User: The target is the HPt domain-containing protein from Hyphomicrobiales, and the binder is a 94-residue minibinder.
Target sequence: MRDGGDVDCEAVRRDAARPLGGDGRPLDFAHLDRMTFGSRDLQHEVLGMFLAQSQALLDRIRSSADGDSGRRAAHTLKGSARGIGAFRVARLAEAVEMAERVPGDAAHLFGELTAAVEAVDRVIRQELGNRA
Starting binder sequence: MSEEERREIRRALAKSIISDLREALEFLREYAKNKADGKPVNDDDLLAVIRFYFRVRFYNPFNFDELFGDDNKELEREYQELLDEIHEAIEKLR

In silico complex, binder last:
């Protein structure tokens, strides 16, 4: 009667260590599971926080009236994305943050960042809707 | 309330958050040591620390503080360094 079920946490960790590029997913759920210690409630709370902030951060980056506000927003998005395992978003946010120091086409980088965030937000909405 | 009073309140808030982040980092280090030593650990406290870390990471108190000039940059740098250290500490526990 005792479950005999799924007690092999090591197999779960091994699957979670697979490279993200292999399946093309915008969010490394294995990373998120490690950071939230397997707590589904905490995982959902953290994903909800990202979803609630992501577009406002993008809007601030886009509108960066004084540059510093946009840089801070890009830095926050980078850290937030690393925290949940959205590593492409984190890399693009870092590139946007650094672009303020070098003349270049920051608009193209921002377009890629926007698309990456939208892909993550879509996955988050799907995940939260499936578990509601 | 004067601008100077607003700046002092925000600086006090930043120092309070930094103090809480230092305590969170100390907890994580002690948790890791106790777990490695086979001593009792508190997983509810661990989850509370992790929740606090994410809340602070997403709601950066320096992100919208355009009223504070360069006098908050040292505090912000310490804040960011602590967040990075806490992230690494959590990741290493798994």
């Amino acid at each position: 009667m005792r479950d005999g079920g799924d007690v092999d946490c090591e197999a779960v960790r091994r699957d979670a260590a697979r490279p993200l590029g292999g399946d093309g997913r915008p969010l490394d759920f294995a990373h998120l599971d490690r950071m939230t210690f397997g707590s589904r409630d905490l995982q959902h709370e953290v994903l909800g926080m990202f979803l609630a902030q992501s577009q406002a951060l993008l809007d601030r980056i886009r509108s960066s009236a004084d540059g510093d506000s946009g840089r801070r927003a890009a830095h926050t998005l980078k850290g937030s994305a690393r925290g949940i395992g959205a590593f492409r978003v984190a890399r693009l946010a870092e590139a946007v943050e650094m672009a303020e120091r070098v003349p270049g086409d920051a608009a193209h980088l921002f377009g890629e960042l926007t698309a990456a965030v939208e892909a993550v937000d879509r996955v988050i909405r799907q995940e939260l809707g499936n578990r509601a | 309330m004067s601008e100077e009073e607003r700046r002092e309140i925000r600086r006090a808030l930043a120092k309070s958050i930094i103090s809480d982040l230092r305590e969170a980092l100390e907890f994580l280090r002690e948790y890791a040591k106790n777990k490695a030593d086979g001593k009792p650990v508190n997983d509810d406290d661990l989850l509370a620390v992790i929740r606090f870390y994410f809340r602070v990471r997403f709601y950066n108190p320096f992100n919208f503080d355009e009223l504070f000039g360069d006098d908050n940059k040292e505090l912000e740098r310490e804040y960011q360094e602590l967040l990075d250290e806490i992230h690494e500490a959590i990741e290493k526990l798994r």
All structures and binding effects discussed here are computed predictions, not laboratory findings. The first design makes two changes to the starting binder, Arg51→Trp in helix 2 and Glu76→Gln in helix 4. What happens?

Expert: In the starting model, binder Arg51 lies against the target's Leu42 and Glu45 and forms a salt bridge with Glu45. Binder Glu76 pairs in the same way with the target's Arg72. Predicted affinity falls sharply with both changes in place, so the starting binder remains the current lead. Trp51 still touches Leu42 and Glu45, and adds Asp41, but has no charge to offer Glu45. Gln76 keeps only a slight contact with Arg72. Losing two charge pairs probably hurts, though the calculation doesn't separate the two changes.

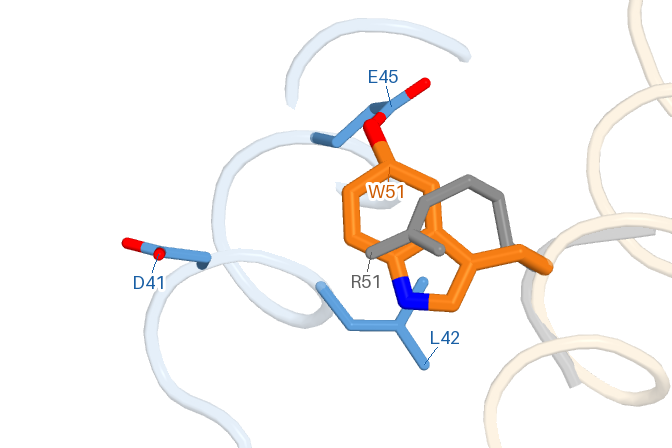
Close-up of Arg51→Trp near target residues Asp41, Leu42 and Glu45, with the old side chain in gray, the new one in orange and the target's residues in blue. Throughout, dashed lines are the polar contacts of just the one model drawn; the text counts only contacts that most of the models share.

User: Next, two other helix 2 positions: Leu47→Val and Tyr53→Arg. How does that design do?

Expert: Binder Leu47 rests on the target's Ser39 and Leu42, while Tyr53 makes only a marginal contact with Met35. The pair is strongly disfavored by the calculation, and the lead is unchanged. The model doesn't place either new side chain reliably, so no new contacts can be read. Valine is smaller than leucine and arginine brings a charge, but which of these matters more is unknown.

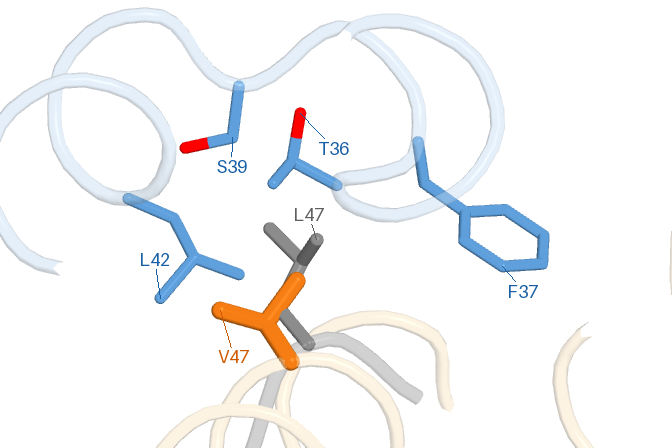
Close-up of Leu47→Val, with target residues Thr36, Phe37, Ser39 and Leu42.

User: What about a single, conservative change in helix 2, Arg57→Lys?

Expert: Arg57 sits against the target's Gly79. Predicted binding is probably reduced, with some doubt, so the change isn't kept. Lys57 has the same positive charge and the same contact with Gly79, so the contacts don't explain the drop.

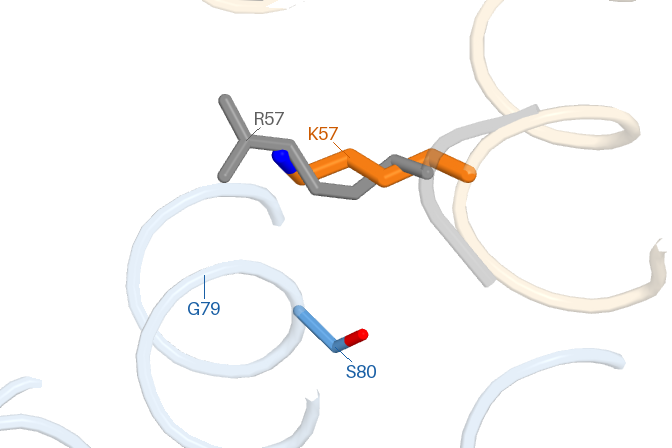
Close-up of Arg57→Lys, with target residues Gly79 and Ser80.

User: The next design has four changes: Phe52→Lys in helix 2, Asp70→Glu in a loop, His87→Tyr in helix 4 and Arg94→Asn at the chain's end. Does it help?

Expert: Beforehand, Phe52 and Asp70 have no steady contact with the target. His87 touches the target's Met35, and Arg94 touches Arg34 and Phe37 while forming a salt bridge with Asp33. Predicted affinity rises, and all four changes are carried into a new current lead. Lys52 and Glu70 still reach nothing on the target. Tyr87 keeps Met35 and adds Arg82. Asn94 gives up the salt bridge, but its side chain hydrogen-bonds to the backbone of Arg34. Tyrosine's larger ring may help at 87, but no single change can be credited.

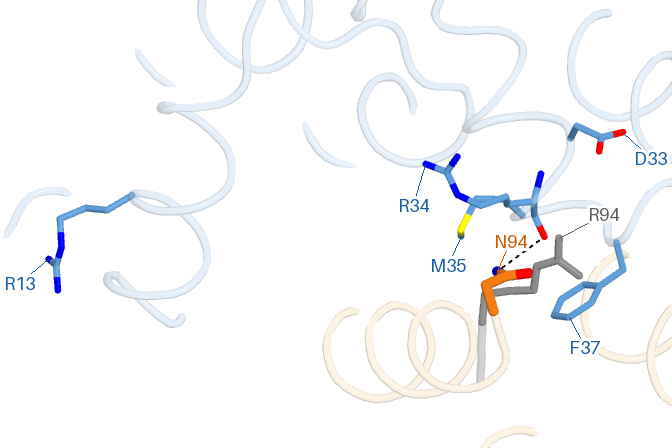
Close-up of Arg94→Asn, with target residues Arg13, Asp33, Arg34, Met35 and Phe37.

User: Two phenylalanines change next: Phe58→Asn in helix 2 and Phe62→Glu in helix 3. Where does that lead?

Expert: In the current lead, Phe58 touches five target residues: Val46, Met49, Gln53, Ser80 and Ile84. Phe62 has no steady contact. The pair is favored by the calculation and becomes the new lead. This is despite Asn58 keeping only Met49. Glu62 now lies against the target's Arg60, where opposite charges may help. Nearby, binder Pro61 gains Leu57, while Ile90 loses Phe37. The two changes aren't tested apart, so the benefit can't be assigned to either.

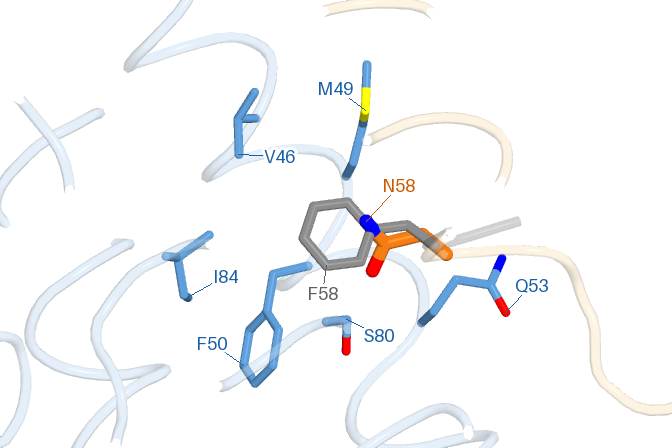
Close-up of Phe58→Asn, with target residues Val46, Met49, Phe50, Gln53, Ser80 and Ile84.

User: Now Ile50→Val and Arg55→Phe in helix 2, Gly69→Ala in a loop and Tyr87→Val in helix 4. Is that better?

Expert: Ile50 touches the target's Phe37 and Leu42, Arg55 touches Met49, Gly69 grazes Arg72, and Tyr87 covers Met35 and Arg82. Predicted binding is reduced, and the lead stands. Val50, Phe55 and Ala69 keep their predecessors' contacts. Val87, however, loses Arg82 and only brushes Met35, and binder Asp65 loses its salt bridge with Arg72. The smaller side chain at 87 is a plausible cause, though not an isolated one.

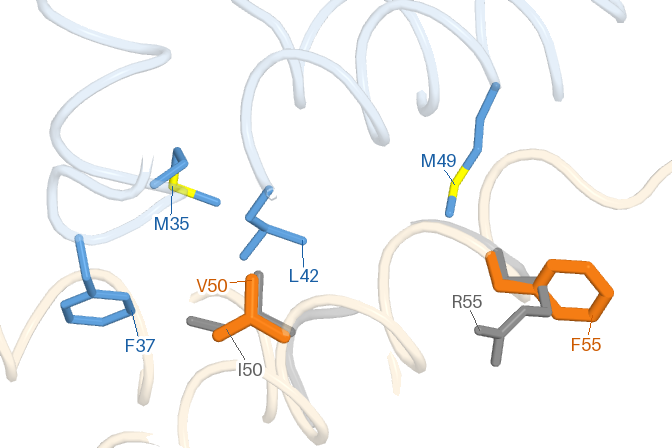
Close-up of Ile50→Val and Arg55→Phe, with target residues Met35, Phe37, Leu42 and Met49.

User: Another four together: Leu47→Phe, Arg51→Lys and Arg55→Gln in helix 2, with Leu93→Asn near the end of helix 4. What is the prediction?

Expert: Leu47 touches the target's Ser39 and Leu42, Arg51 pairs with Glu45 and also touches Leu42, Arg55 meets Met49, and Leu93 meets Phe37. This design is disfavored by the calculation, so none of it is kept. Yet every one of those contacts survives, and Lys51 even adds Met49. One possible reason is that polar Asn93 suits the greasy Phe37 less well than leucine does, but the contacts alone don't settle it.

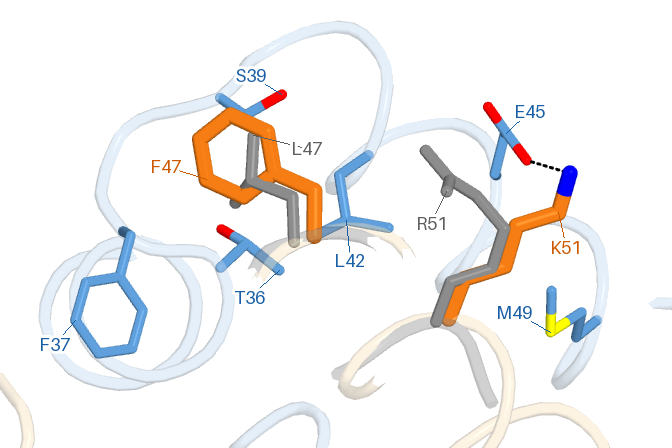
Close-up of Leu47→Phe and Arg51→Lys, with target residues Thr36, Phe37, Ser39, Leu42, Glu45 and Met49.

User: Consider one change in the loop after helix 2, Tyr59→Met. Does it matter?

Expert: Tyr59 has only a marginal contact with the target's Thr76. Even so, predicted binding is improved, and Met59 joins the current lead. Met59 itself touches no more than tyrosine did. The differences are next door: binder Asn58 now hydrogen-bonds to Ser80, Asn60 hydrogen-bonds to Gln53, and Pro61 reaches Ala56. The gain may come through these neighbors, since position 59 doesn't explain it directly.

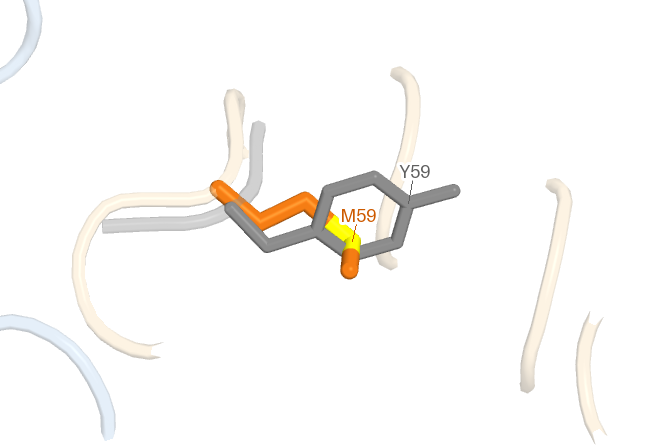
Close-up of Tyr59→Met, where no target residue is close enough to be drawn.

User: Back to position 57, this time with Arg57→Gln. What does losing the charge do?

Expert: Arg57 touches the target's Gly79 and Ser80 in this lead. Predicted affinity stays about the same, and the lead keeps its arginine. Gln57 holds both contacts, and its backbone hydrogen-bonds to Ser80. A positive charge therefore seems unnecessary here, which fits with lysine gaining nothing by keeping it.

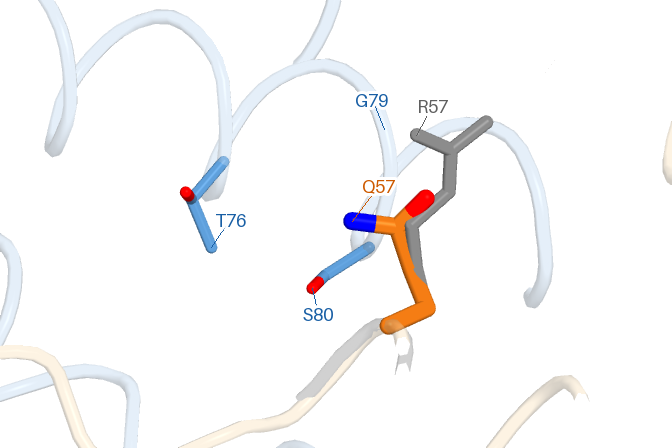
Close-up of Arg57→Gln, with target residues Thr76, Gly79 and Ser80.

User: The next design combines Leu47→Met, Ile50→Val and Phe54→Leu in helix 2 with Pro61→Glu at helix 3. How does it fare?

Expert: Leu47 touches the target's Ser39 and Leu42; Ile50 touches Phe37 and Leu42; Phe54 touches Met35, Val46 and Gly83; and Pro61 touches Ala56, Leu57 and Arg60. Predicted affinity drops steeply, and the lead holds. Met47 and Val50 now touch only Phe37. Leu54 loses Met35 and Gly83 but gains Leu42. Glu61 keeps Arg60 and hydrogen-bonds to Thr76, but gives up Ala56 and Leu57. The likely reason is a thinner hydrophobic contact overall, with no one change to blame.

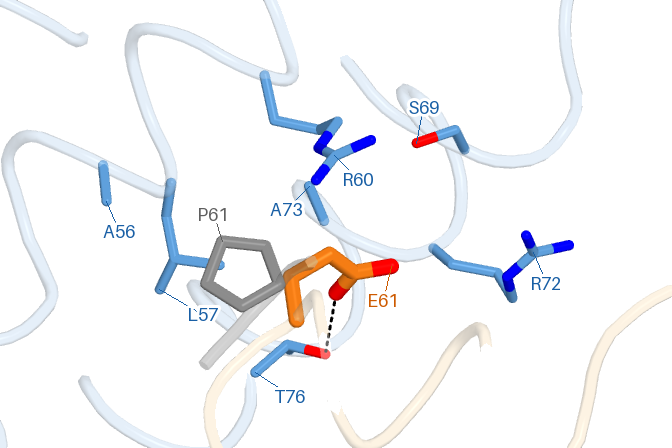
Close-up of Pro61→Glu, with target residues Ala56, Leu57, Arg60, Ser69, Arg72, Ala73 and Thr76.

User: And Arg55→His in helix 2, Phe64→Trp in helix 3, Tyr87→Phe in helix 4 and Asn94→Thr at the end?

Expert: Arg55 touches the target's Met49, Phe64 touches Arg72, and Tyr87 covers Met35 and Arg82. Asn94 touches Arg34 and Phe37 and hydrogen-bonds to Arg34's backbone. Predicted binding is greatly reduced, and all four changes are dropped. Locally, little looks wrong: His55 gains a hydrogen bond to Glu45, Trp64 adds Ala73, and Phe87 keeps both contacts. Thr94 does lose its hydrogen bond, and binder Leu47 loses Ser39 and Leu42. Those losses may contribute, but the cause isn't isolated.

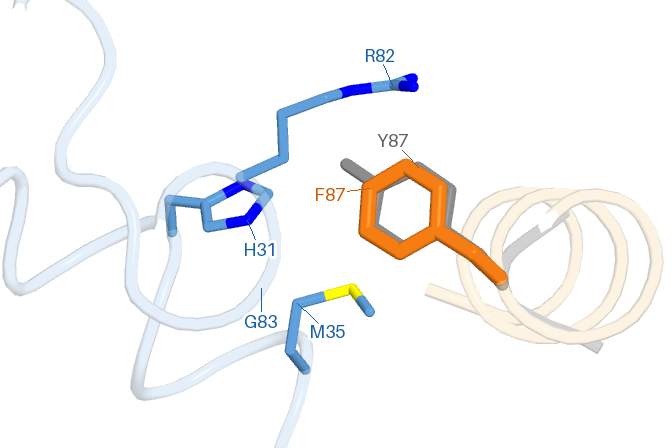
Close-up of Tyr87→Phe, with target residues His31, Met35, Arg82 and Gly83.

User: Phe54→Tyr adds just a hydroxyl group in helix 2. Is it tolerated?

Expert: Phe54 lies against the target's Met35, Val46 and Gly83. The change is disfavored by the calculation, so phenylalanine stays. Tyr54 gains a hydrogen bond to the backbone of Gly83 but loses Met35. Elsewhere, Leu47 loses Leu42 and Asn60 loses its hydrogen bond to Gln53. A polar group probably fits poorly at this mostly hydrophobic spot.

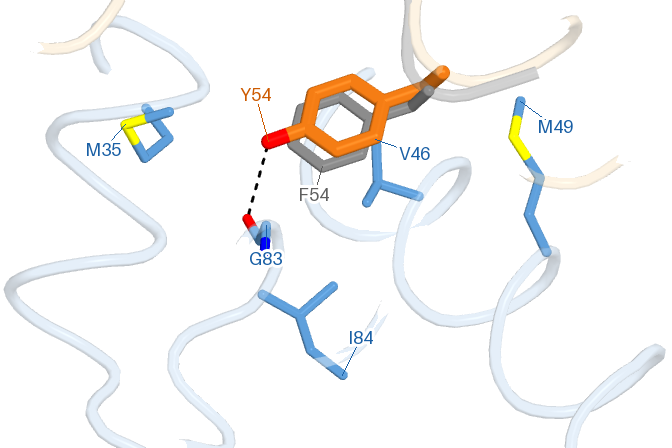
Close-up of Phe54→Tyr, with target residues Met35, Val46, Met49, Gly83 and Ile84.

User: What if position 87 is cut back on its own, Tyr87→Ala?

Expert: Tyr87 bridges the target's Met35 and Arg82. Predicted affinity falls, and tyrosine is retained. Ala87 has no steady contact with the target, most likely because it is too small to reach either residue. Here the change stands alone, so the loss belongs to this position.

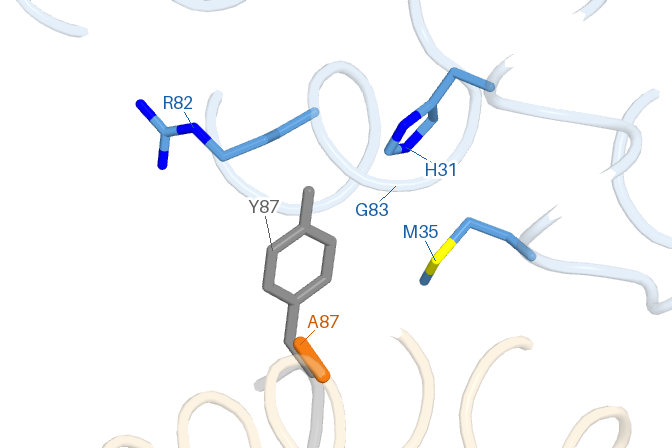
Close-up of Tyr87→Ala, with target residues His31, Met35, Arg82 and Gly83.

User: Then Arg51→Lys in helix 2, paired with Gly69→Gln in the loop?

Expert: Arg51 touches the target's Leu42 and Glu45 and has its salt bridge with Glu45; Gly69 only grazes Arg72. Predicted binding is essentially unchanged, so the lead stays as it is. Lys51 keeps the salt bridge and both contacts, and Gln69 still only grazes Arg72. Retaining the positive charge opposite Glu45 is probably why position 51 tolerates the swap.

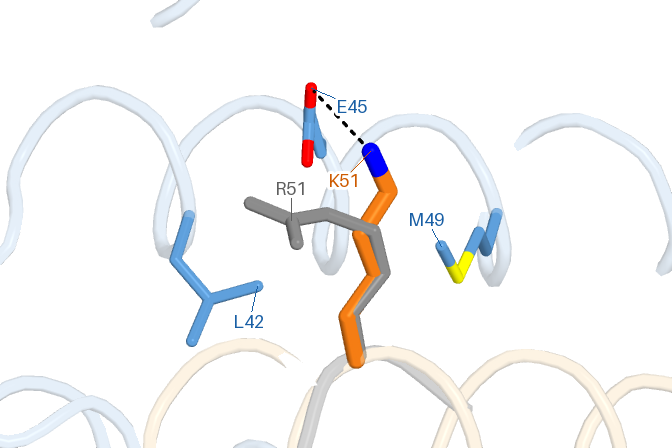
Close-up of Arg51→Lys, with target residues Leu42, Glu45 and Met49.

User: How about Leu93→Ile in helix 4?

Expert: Leu93 rests on the target's Phe37. The calculation finds no real difference, and leucine remains. Ile93 keeps that contact, as expected from a side chain of similar size and greasiness. Binder Lys73 loses its salt bridge with Asp68, without a clear penalty.

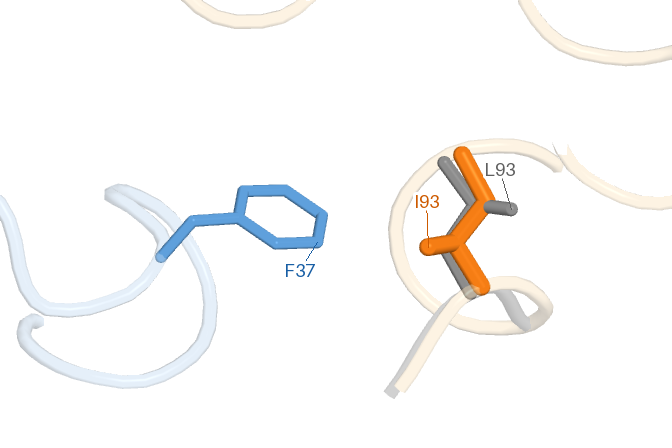
Close-up of Leu93→Ile, with target residue Phe37.

User: And Ile90→Met, also in helix 4?

Expert: Ile90 touches the target's Met35 and Phe37. Predicted affinity is again level, and the lead doesn't change. Met90 keeps Met35 but loses Phe37, while binder Glu91 picks up a contact with Met35. Both side chains are hydrophobic, which may be enough at this position.

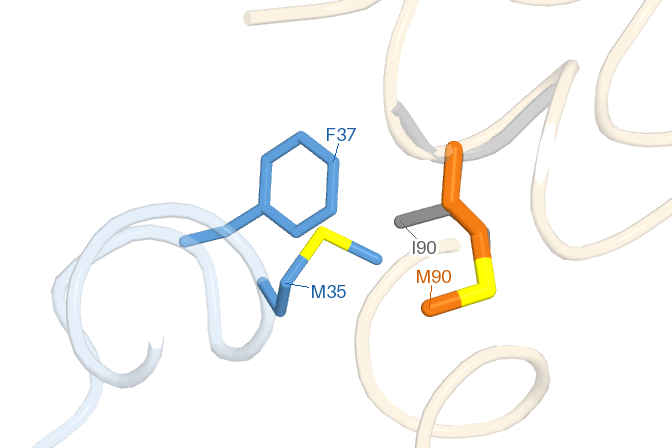
Close-up of Ile90→Met, with target residues Met35 and Phe37.

User: Which design is the best overall, and what does this target want from a binder?

Expert: The best is the lead that gained Tyr59→Met, on top of Phe52→Lys, Phe58→Asn, Phe62→Glu, Asp70→Glu, His87→Tyr and Arg94→Asn. Its predicted affinity is far above the starting binder's.
Final binder sequence: MSEEERREIRRALAKSIISDLREALEFLREYAKNKADGKPVNDDDLLAVIRKYFRVRNMNPENFDELFGEDNKELEREYQELLDEIYEAIEKLN

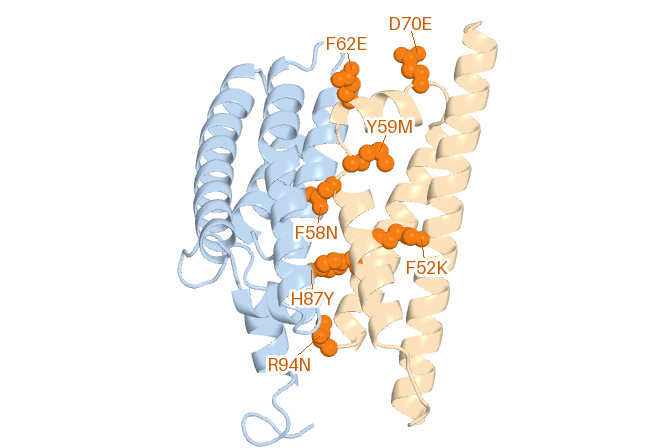
The whole final complex, with the target in pale blue, the binder in pale orange and the side chains that differ from the start shown as orange spheres.

The predictions favor a hydrophobic stripe along helix 2 and the end of helix 4, facing the target's Met35, Phe37, Leu42 and Val46. Phe54 should stay purely hydrophobic and aromatic: tyrosine alone lowers the prediction, and leucine appears only in a poor combination. Leu47 and Ile50 look worth keeping, though their replacements were never tested alone. Positions 90 and 93 accept another hydrophobic side chain, while asparagine at 93 is suspect. Position 87 needs reach toward Met35 and Arg82, which tyrosine provides and alanine doesn't.

Around that stripe, charges should match. Position 51 wants a positive side chain opposite Glu45, and Glu76 appears useful opposite Arg72. Position 57 doesn't seem to need its charge. Asn94 looks suitable beside Arg34, though it arrived with other changes. At the edge, Met59 is favored on its own, and the swap of Phe58 and Phe62 for polar side chains is favored as a pair. What to avoid is shrinking or adding polarity to the central hydrophobic contacts, or removing a charge that faces its opposite.